How does a protein grip a surface that mixes greasy side chains, polar backbone groups and acidic residues? Burying hydrocarbon pays only when the shapes fit, and a polar group stripped of water needs a new partner. That is the problem facing a nanobody at this site on a glucose/sorbosone dehydrogenase domain-containing protein from Peptostreptococcaceae. All structures and binding changes here are computed from modelled interfaces, and none is measured.

The target sequence: MIHSGEDTWAPSGIAFANQGPWQDKLLVATLRGQQLLIFSLNEDGTIVENIESLFENEYGRLRDVIQGKDGSIYIATSNRDGQGDPDITDDKIIRLIEK

The starting nanobody: QVQLVESGGGLVQAGGSLRLSCAASGRTDDILLIGWFRQAPGKEREFVAAIIWSRGSTYYADSVKGRFTISRDNAKNTVYLQMNSLKPEDTAVYYCAAFSRDNLGENLRELFGYWGQGTQVTVSS

The two are predicted to dock like this:
């Protein structure tokens, strides 16, 4: 559902990564966008220097993202929220392990 | 659209405490992140602290860790910055800023699309 029609990704959850390969990046989980956005920021955190994406259309709607104490990134799906296209194994927690 | 109003600034002696408030109004459901920034005369603006609107996770600049605490009152759409053990070098204008869903776009360059007017904090020795 587009809240007031202002964005195409429907961002839902965010986290700032403070360790590992995504250190100092802002992570944004998107529902309609079905991807994780990774923002590179300038020194004071106000300028977006680059945006990368992961999991585009791979796991459906992404509701939230956190960095755990172990440095891993955890992403929750939301495919059974009335807007998604769930399969039998939904919803999931996806873990990205630091190399 | 989001409007932000800071309050709580003032003059305090070194070692003292102040609590700043950032009252949000308008489309507050769209807020993803609130940050506090500060700028002293003749210096560049610097990050102080941030809080994730929905979850309450917090982030701090190294210079304020252990002394400042950012928090949110969900009932009032207000974010606080509790500043303890204040030092003269904390003297600055403090600004709150919001990253909102409507800031997110194809050519996003400035993360924070909404800013307050600022509140002065002066720490005397």
């Amino acid at each position: 559902m587009i809240h007031s029609g202002e964005d195409t990704w429907a961002p839902s959850g965010i986290a700032f990564a403070n360790q590992g390969p995504w250190q100092d990046k802002l992570l944004v989980a998107t529902l309609r966008g079905q991807q994780l956005l990774i923002f590179s920021l300038n020194e004071d955190g106000t300028i977006v220097e680059n945006i990368e994406s992961l999991f585009e259309n791979e796991y459906g709607r992404l509701r939230d993202v956190i960095q755990g104490k172990d440095g891993s990134i955890y992403i929750a799906t939301s495919n059974r929220d009335g807007q998604g296209d769930p399969d039998i194994t939904d919803d999931k927690i996806i873990r990205l392990i630091e190399k | 659209q989001v409007q932000l109003v800071e309050s709580g600034g003032g003059l305090v002696q070194a070692g003292g405490s102040l609590r700043l408030s950032c009252a949000a109004s308008g489309r507050t459901d769209d807020i993803l992140l609130i940050g506090w920034f500060r700028q002293a005369p003749g210096k560049e603006r610097e990050f102080v602290a941030a809080i994730i609107w929905s979850r309450g996770s917090t982030y701090y600049a190294d210079s304020v860790k252990g002394r400042f605490t950012i928090s949110r009152d969900n009932a009032k759409n207000t974010v606080y910055l509790q500043m303890n053990s204040l030092k003269p070098e904390d003297t600055a204008v403090y600004y709150c800023a919001a990253f909102s869903r409507d800031n997110l776009g194809e050519n996003l360059r400035e993360l924070f699309g909404y800013w307050g007017q600022g509140t002065q904090v002066t720490v005397s020795s």

Numbering runs sequentially along each chain rather than by an antibody scheme. Mutations are always in the nanobody, and each mutant is built on and compared with the template, the best design so far.

We begin with Arg27Lys + Ile52Val. Arg27 in CDR1 has no steady target contact, while Ile52 in CDR2 rests on the target's Ile14. It would seem that the pair leaves predicted affinity about where it was, so the template stands. Lys27 also stays clear, and Val52 still reaches Ile14, suggesting that this contact can spare a carbon.

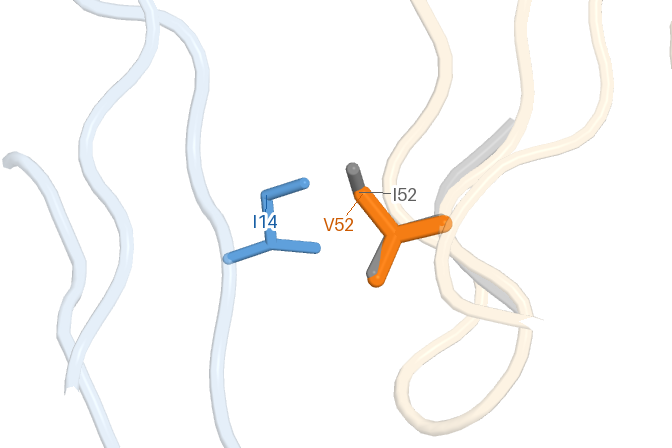
Ile52Val beside the target's Ile14, with the old side chain in gray, the new one in orange and target residues in blue. Throughout, dashed lines are the polar contacts of just the one model drawn; the text follows the consensus of the predictions, so the two can differ.

Arg101Tyr + Leu111Met alters CDR3. Arg101 lies against the target's Pro11 and hydrogen-bonds to its backbone. Leu111 nestles among the target's Leu26, Phe39, Leu41, Thr46 and Val48, sharing a backbone hydrogen bond with Thr46. The predicted outcome is a destabilized complex, and the mutant is dropped. No reliable binding geometry emerges. Flexible, unbranched methionine may fit the pocket less well, but this mutant cannot separate the two mutations.

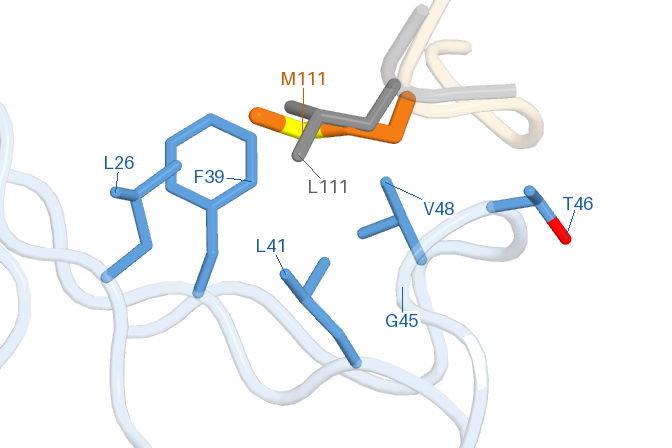
Leu111Met with the target's Leu26, Phe39, Leu41, Thr46 and Val48.

Leu33Val shortens a CDR1 residue that only grazes the target's Ile14. For this variant, we'd expect binding to be far weaker than the template's, and we keep leucine. The model cannot place the mutant with confidence. So faint a contact hardly explains the loss; perhaps leucine's length helps support the binding loops.

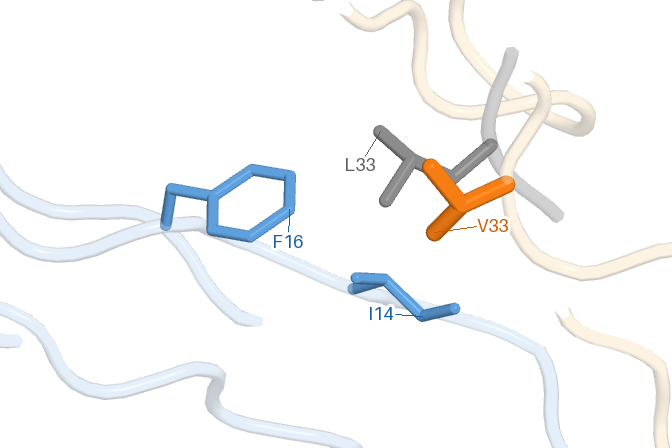
Leu33Val near the target's Ile14 and Phe16.

Asp102Phe puts an aromatic ring at a CDR3 position with no lasting target contact. Its predicted status is affinity retained, and the template is unchanged. Phe102 meets the target's Glu6, while the nanobody's Leu108 and Arg109 lose their packing with the target's Val48 and Ile47, respectively. A ring probably gains little beside an acidic side chain.

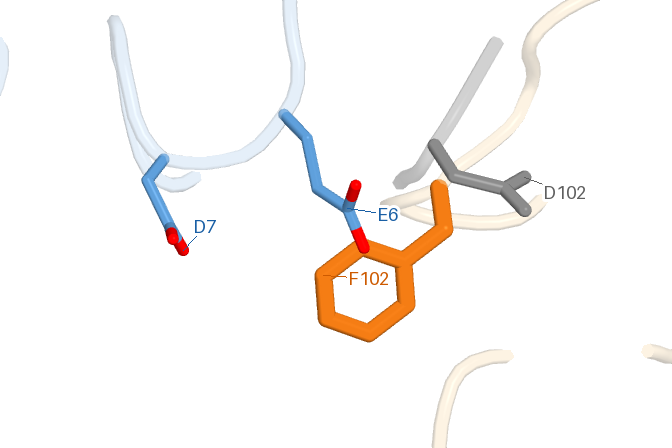
Asp102Phe near the target's Glu6 and Asp7.

Leu111Gln places an amide where leucine sits among the target's Leu26, Phe39, Leu41 and Val48. It would seem that this leaves predicted affinity far lower, so leucine stays. The complex has no dependable arrangement. Glutamine would likely give up its water without finding hydrogen-bond partners among these hydrocarbon side chains.

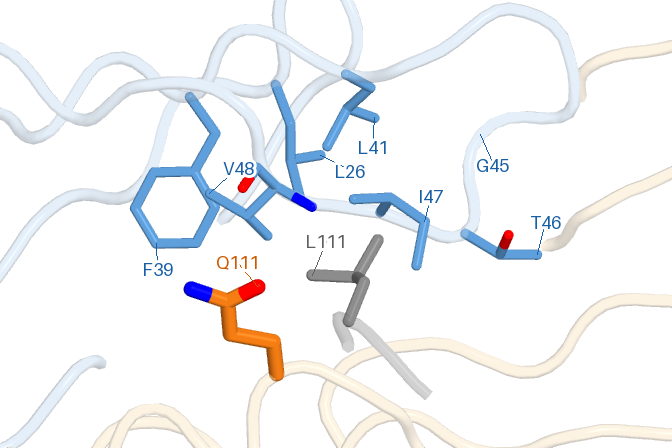
Leu111Gln laid onto the template's pose, with the target's Leu26, Phe39, Leu41 and Val48.

Asp30His + Leu32Val changes CDR1, where Asp30 makes no steady contact and Leu32 leans on the target's Pro11 and Ile14. The computed outcome is a greatly destabilized complex, and neither mutation is kept. Its geometry is too uncertain to read. Valine, which branches close to the backbone, may fit poorly here, though His30 could also contribute.

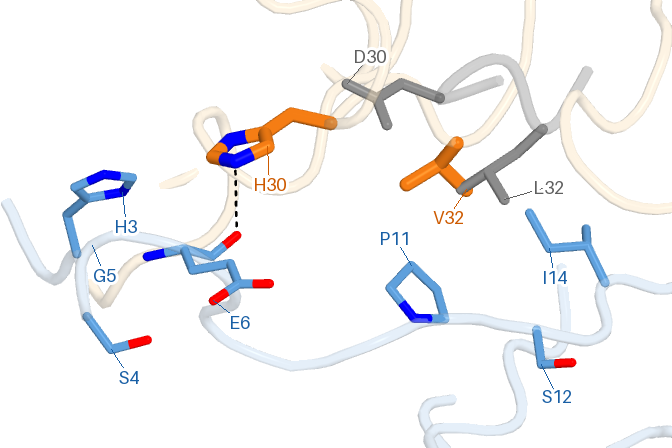
Leu32Val + Asp30His with the target's Glu6, Pro11, Ser12 and Ile14.

Arg101Tyr + Asp102His replaces the arginine that hydrogen-bonds to the target's Pro11 backbone, along with its noncontacting neighbour. Here we'd expect binding on par with the template's, and the template remains. Tyr101 packs against Pro11 without the hydrogen bond, and His102 finds no steady partner. That bond therefore looks dispensable, which shifts suspicion for the earlier Arg101Tyr + Leu111Met result toward methionine.

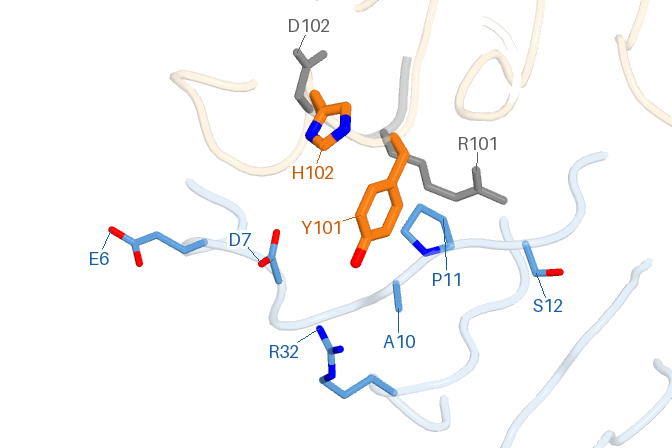
Arg101Tyr + Asp102His with the target's Glu6, Asp7, Pro11 and Ser12.

Gly105Asp adds a side chain where CDR3 just brushes the target's Trp9. Its status is improved predicted affinity, and it becomes the template. Asp105 lightly touches the target's Gly5 and Trp9, and the nanobody's Leu33 gains the target's Phe16. Meanwhile Tyr59 loses its hydrogen bond to the target's Phe16 backbone, and Arg109 and Leu111 lose packing with the target's Ile47 and Thr46. These contacts do not clearly explain the gain; replacing glycine may restrain the loop.

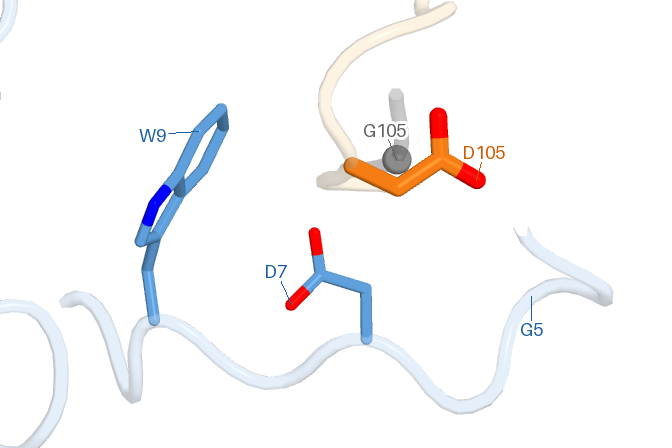
Gly105Asp beside the target's Gly5, Asp7 and Trp9.

Arg55Ile replaces a CDR2 arginine that forms a salt bridge with the target's Asp64 and a hydrogen bond to its Ile14 backbone. It would seem that predicted affinity ends up much lower, so arginine stays. The model finds no convincing placement. Isoleucine's side chain offers neither charge nor hydrogen-bond donors, which probably leaves both target groups without their partner.

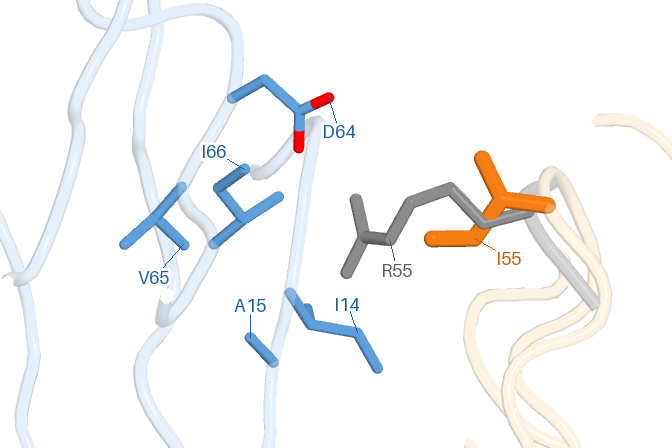
Arg55Ile laid onto the template's pose, with the target's Ile14, Asp64, Val65 and Ile66.

Glu106Arg reverses the charge of a CDR3 residue lying against the target's His3. The predicted outcome is an essentially unchanged complex, and we keep the template. Arg106 only skims His3. Tolerance of opposite charges suggests that this position is largely exposed to water.

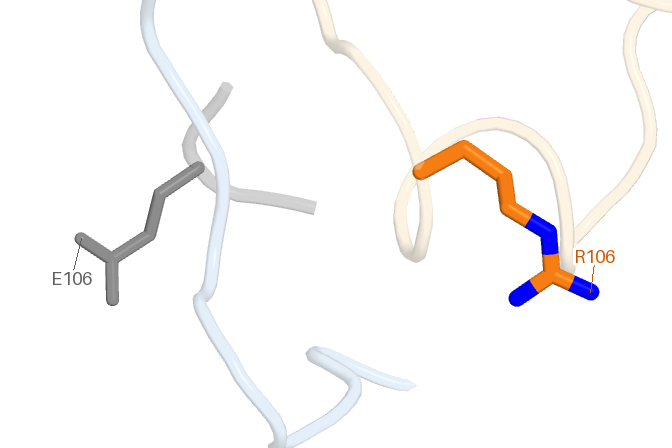
Glu106Arg, with the old binder laid onto the new pose and no target residue near enough to draw.

Phe99Ile + Leu108Pro changes two CDR3 residues, Phe99 against the target's Leu26 and Leu108 against its Phe39 and Val48. For this variant, we'd expect far stronger binding, and it becomes the template. Ile99 now meets the target's Ile14, and Pro108 its His3 and Trp9. Asp105 gains packing with the target's Thr8 and a hydrogen bond to its Trp9 backbone, and Tyr59 recovers its bond to the target's Phe16. Packing is lost between Phe47 and the target's Asp44, and between Arg101 and the target's Pro11. Proline may hold CDR3 against the target's N-terminal loop, but the credit belongs to the pair.

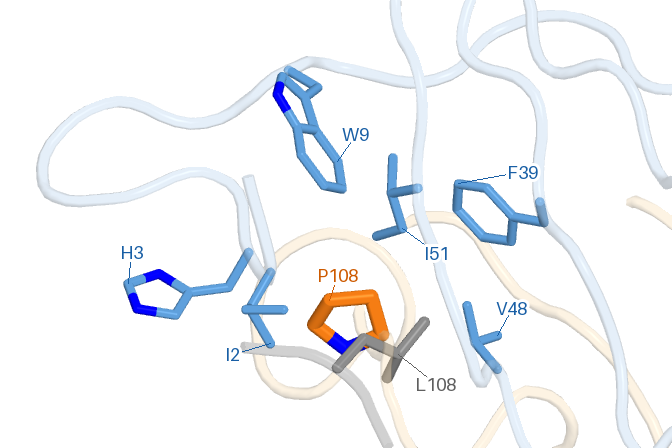
Leu108Pro with the target's Ile2, His3, Trp9, Phe39 and Val48.

Arg101Ser trims a side chain that now only grazes the target's Pro11 and Ser12. Predicted affinity is retained, and the template keeps arginine. Ser101 packs against Pro11, and the nanobody's Leu32 picks up the target's Ser12. With both tyrosine and serine tolerated, position 101 seems to need neither charge nor a particular size.

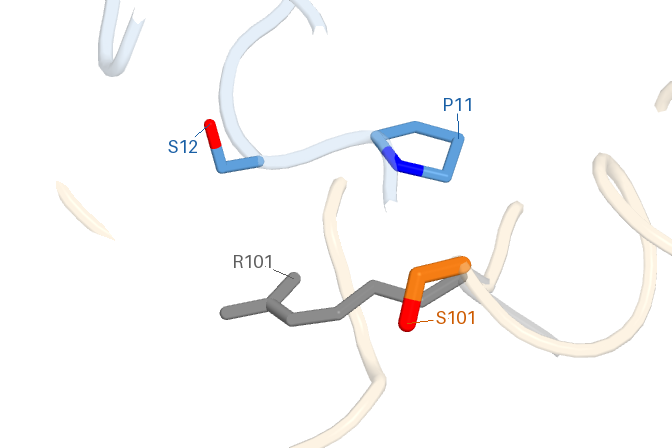
Arg101Ser beside the target's Pro11 and Ser12.

In Asp29Glu + Glu110Asn + Phe112Tyr, Asp29 of CDR1 starts without steady contact, while in CDR3 Glu110 brushes the target's Thr46 and Ile47 and Phe112 rests on Thr46. It would seem that the trio leaves predicted affinity higher, and all three are carried forward. The new residues touch what the old ones did, and Arg101 regains the target's Pro11. The contacts offer little explanation. Removing a negative charge near the loop bearing the target's Asp44 might help, but no mutation is isolated.

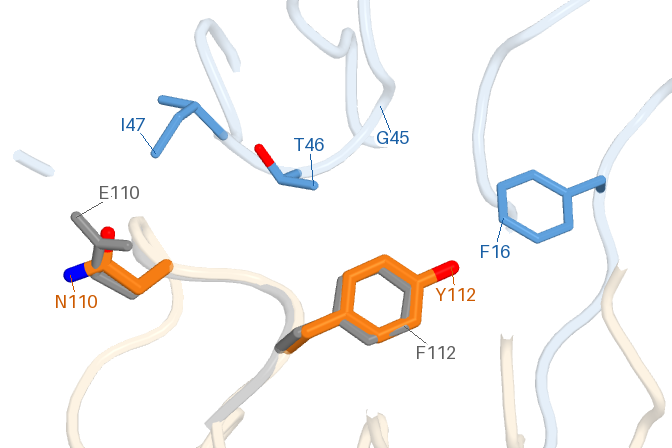
Phe112Tyr + Glu110Asn with the target's Gly45, Thr46 and Ile47.

Next comes Ile99Phe + Asp105Pro. Ile99 touches the target's Ile14. Asp105 packs against the target's Thr8 and Pro11, hydrogen-bonds to the backbone of its Trp9 and Ala10, and bonds through its own backbone to the target's Ser4. The computed outcome is a destabilized complex, so the template holds. Phe99 reaches the target's Ile14 and Leu26, but Pro105 makes no steady contact. Pro108 leaves the target's His3 and Trp9, and Tyr59 loses its hydrogen bond, although Leu32 and Leu104 gain packing. Proline lacks both a carboxylate and a backbone NH, making it the likelier, though unproven, cause.

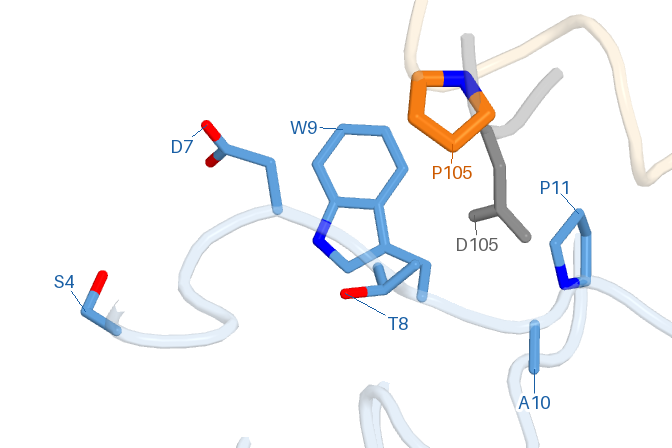
Asp105Pro with the target's Ser4, Thr8, Trp9, Ala10 and Pro11.

Leu32Ile + Pro108Phe + Tyr112Phe alters residues that touch, in turn, the target's Ile14; its Ile2, His3 and Trp9; and its Thr46. We'd expect this variant to bind far more weakly than the template, and it is set aside. Ile32 and Phe112 keep their partners, while Phe108 retains Trp9 but trades Ile2 and His3 for the target's Val48 and Ile51. Leu33 loses the target's Phe16, Ile99 loses its Ile14, and Arg101 swaps packing on its Pro11 for a hydrogen bond to its Ser12 backbone. Losing proline may reshape CDR3, though Ile32 is also suspect, since it branches like the valine tried there earlier.

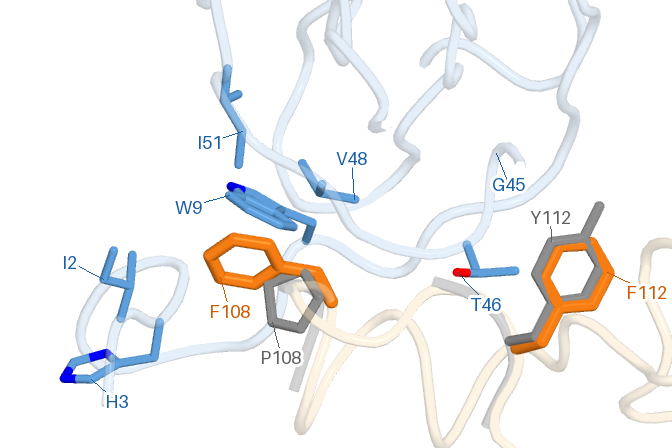
Pro108Phe + Tyr112Phe with the target's Ile2, His3, Trp9, Thr46, Val48 and Ile51.

Leu111Ile moves a branch point within the pocket formed by the target's Leu26, Phe39, Leu41, Thr46 and Val48. Its predicted status is affinity retained, and leucine remains in the template. Ile111 keeps the backbone hydrogen bond and its packing partners except Val48, while the nanobody's Leu104 loses the target's Phe39. The pocket apparently accepts either branched hydrocarbon of this size.

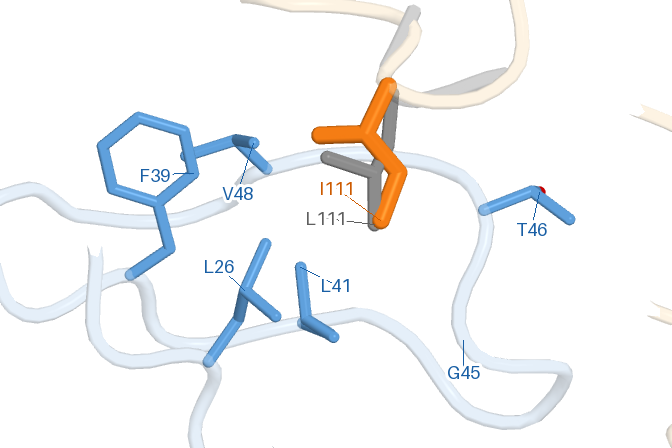
Leu111Ile with the target's Leu26, Phe39, Leu41, Thr46 and Val48.

Leu33Ser + Leu104Glu makes two greasy residues polar: Leu33 lies on the target's Ile14 and Phe16, and Leu104 of CDR3 on its Pro11 and Phe39. It would seem that this leaves predicted affinity far lower, so both leucines stay. The nanobody shifts, with Ser33 merely brushing Ile14 and Glu104 grazing the target's Met1 and Ile2. Framework Arg45 loses its salt bridge to the target's Asp44 and its hydrogen bond to Thr46, and framework Phe37 slides from the target's Thr46 to Ile47. Either mutation could be responsible, as each removes hydrocarbon from a nonpolar patch.

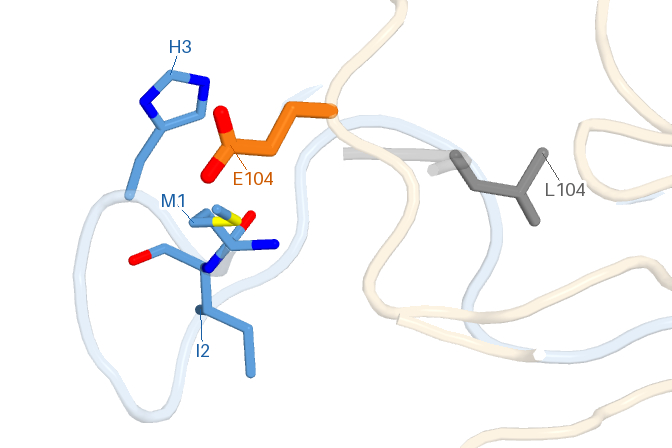
Leu104Glu near the target's Met1, Ile2 and His3, with the old binder laid onto the new pose.

Leu111His offers a polar ring in place of the leucine held by the target's Leu26, Phe39, Leu41 and Val48. The predicted outcome is a severely destabilized complex, and the template is kept. No trustworthy geometry results. As with glutamine, burying polar atoms is the likely cost, and a flat ring may also fit badly.

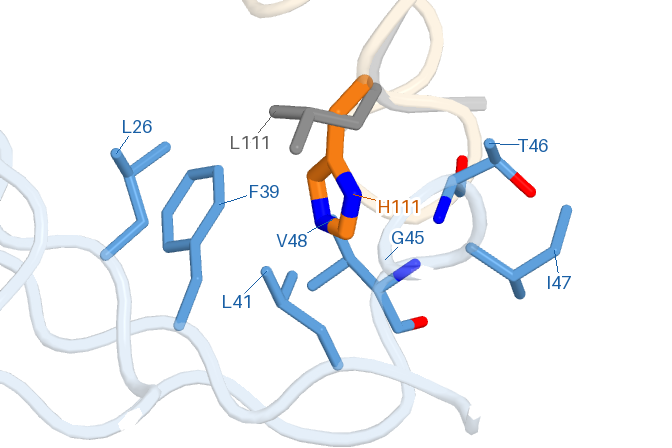
Leu111His laid onto the template's pose, with the target's Leu26, Phe39, Leu41 and Val48.

The best design overall carries Asp29Glu + Phe99Ile + Gly105Asp + Leu108Pro + Glu110Asn + Phe112Tyr. Its interface is confidently modelled, and it is predicted to bind far better than the starting nanobody.

Its sequence: QVQLVESGGGLVQAGGSLRLSCAASGRTEDILLIGWFRQAPGKEREFVAAIIWSRGSTYYADSVKGRFTISRDNAKNTVYLQMNSLKPEDTAVYYCAAISRDNLDENPRNLYGYWGQGTQVTVSS

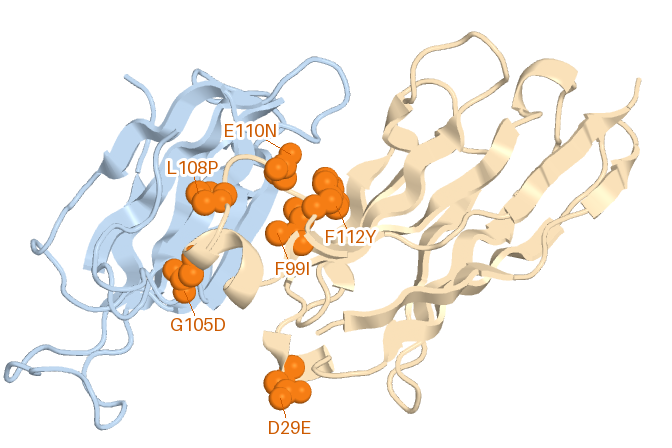
The whole final complex, with the target in pale blue, the nanobody in pale orange and side chains that differ from the start as orange spheres.

For this target, the predictions favor leucine or isoleucine at nanobody position 111, in the pocket around the target's Leu26, Phe39 and Leu41, and arginine at 55, facing the target's Asp64 and nearby backbone. They favor leucine at 33, over the target's Ile14 and Phe16, and less certainly at 32 and 104. Along the target's N-terminal loop they favor Asp105 for hydrogen bonding and Pro108 for packing, the latter together with Ile99. Tyr59 and framework Arg45 supply further polar contacts, though neither is mutated here. Positions 27, 101, 102 and 106 look permissive, and 52 accepts valine. The predictions argue against polar side chains at 111, shortening Leu33 and giving up Arg55, and, more tentatively, against methionine at 111, proline at 105 and phenylalanine at 108.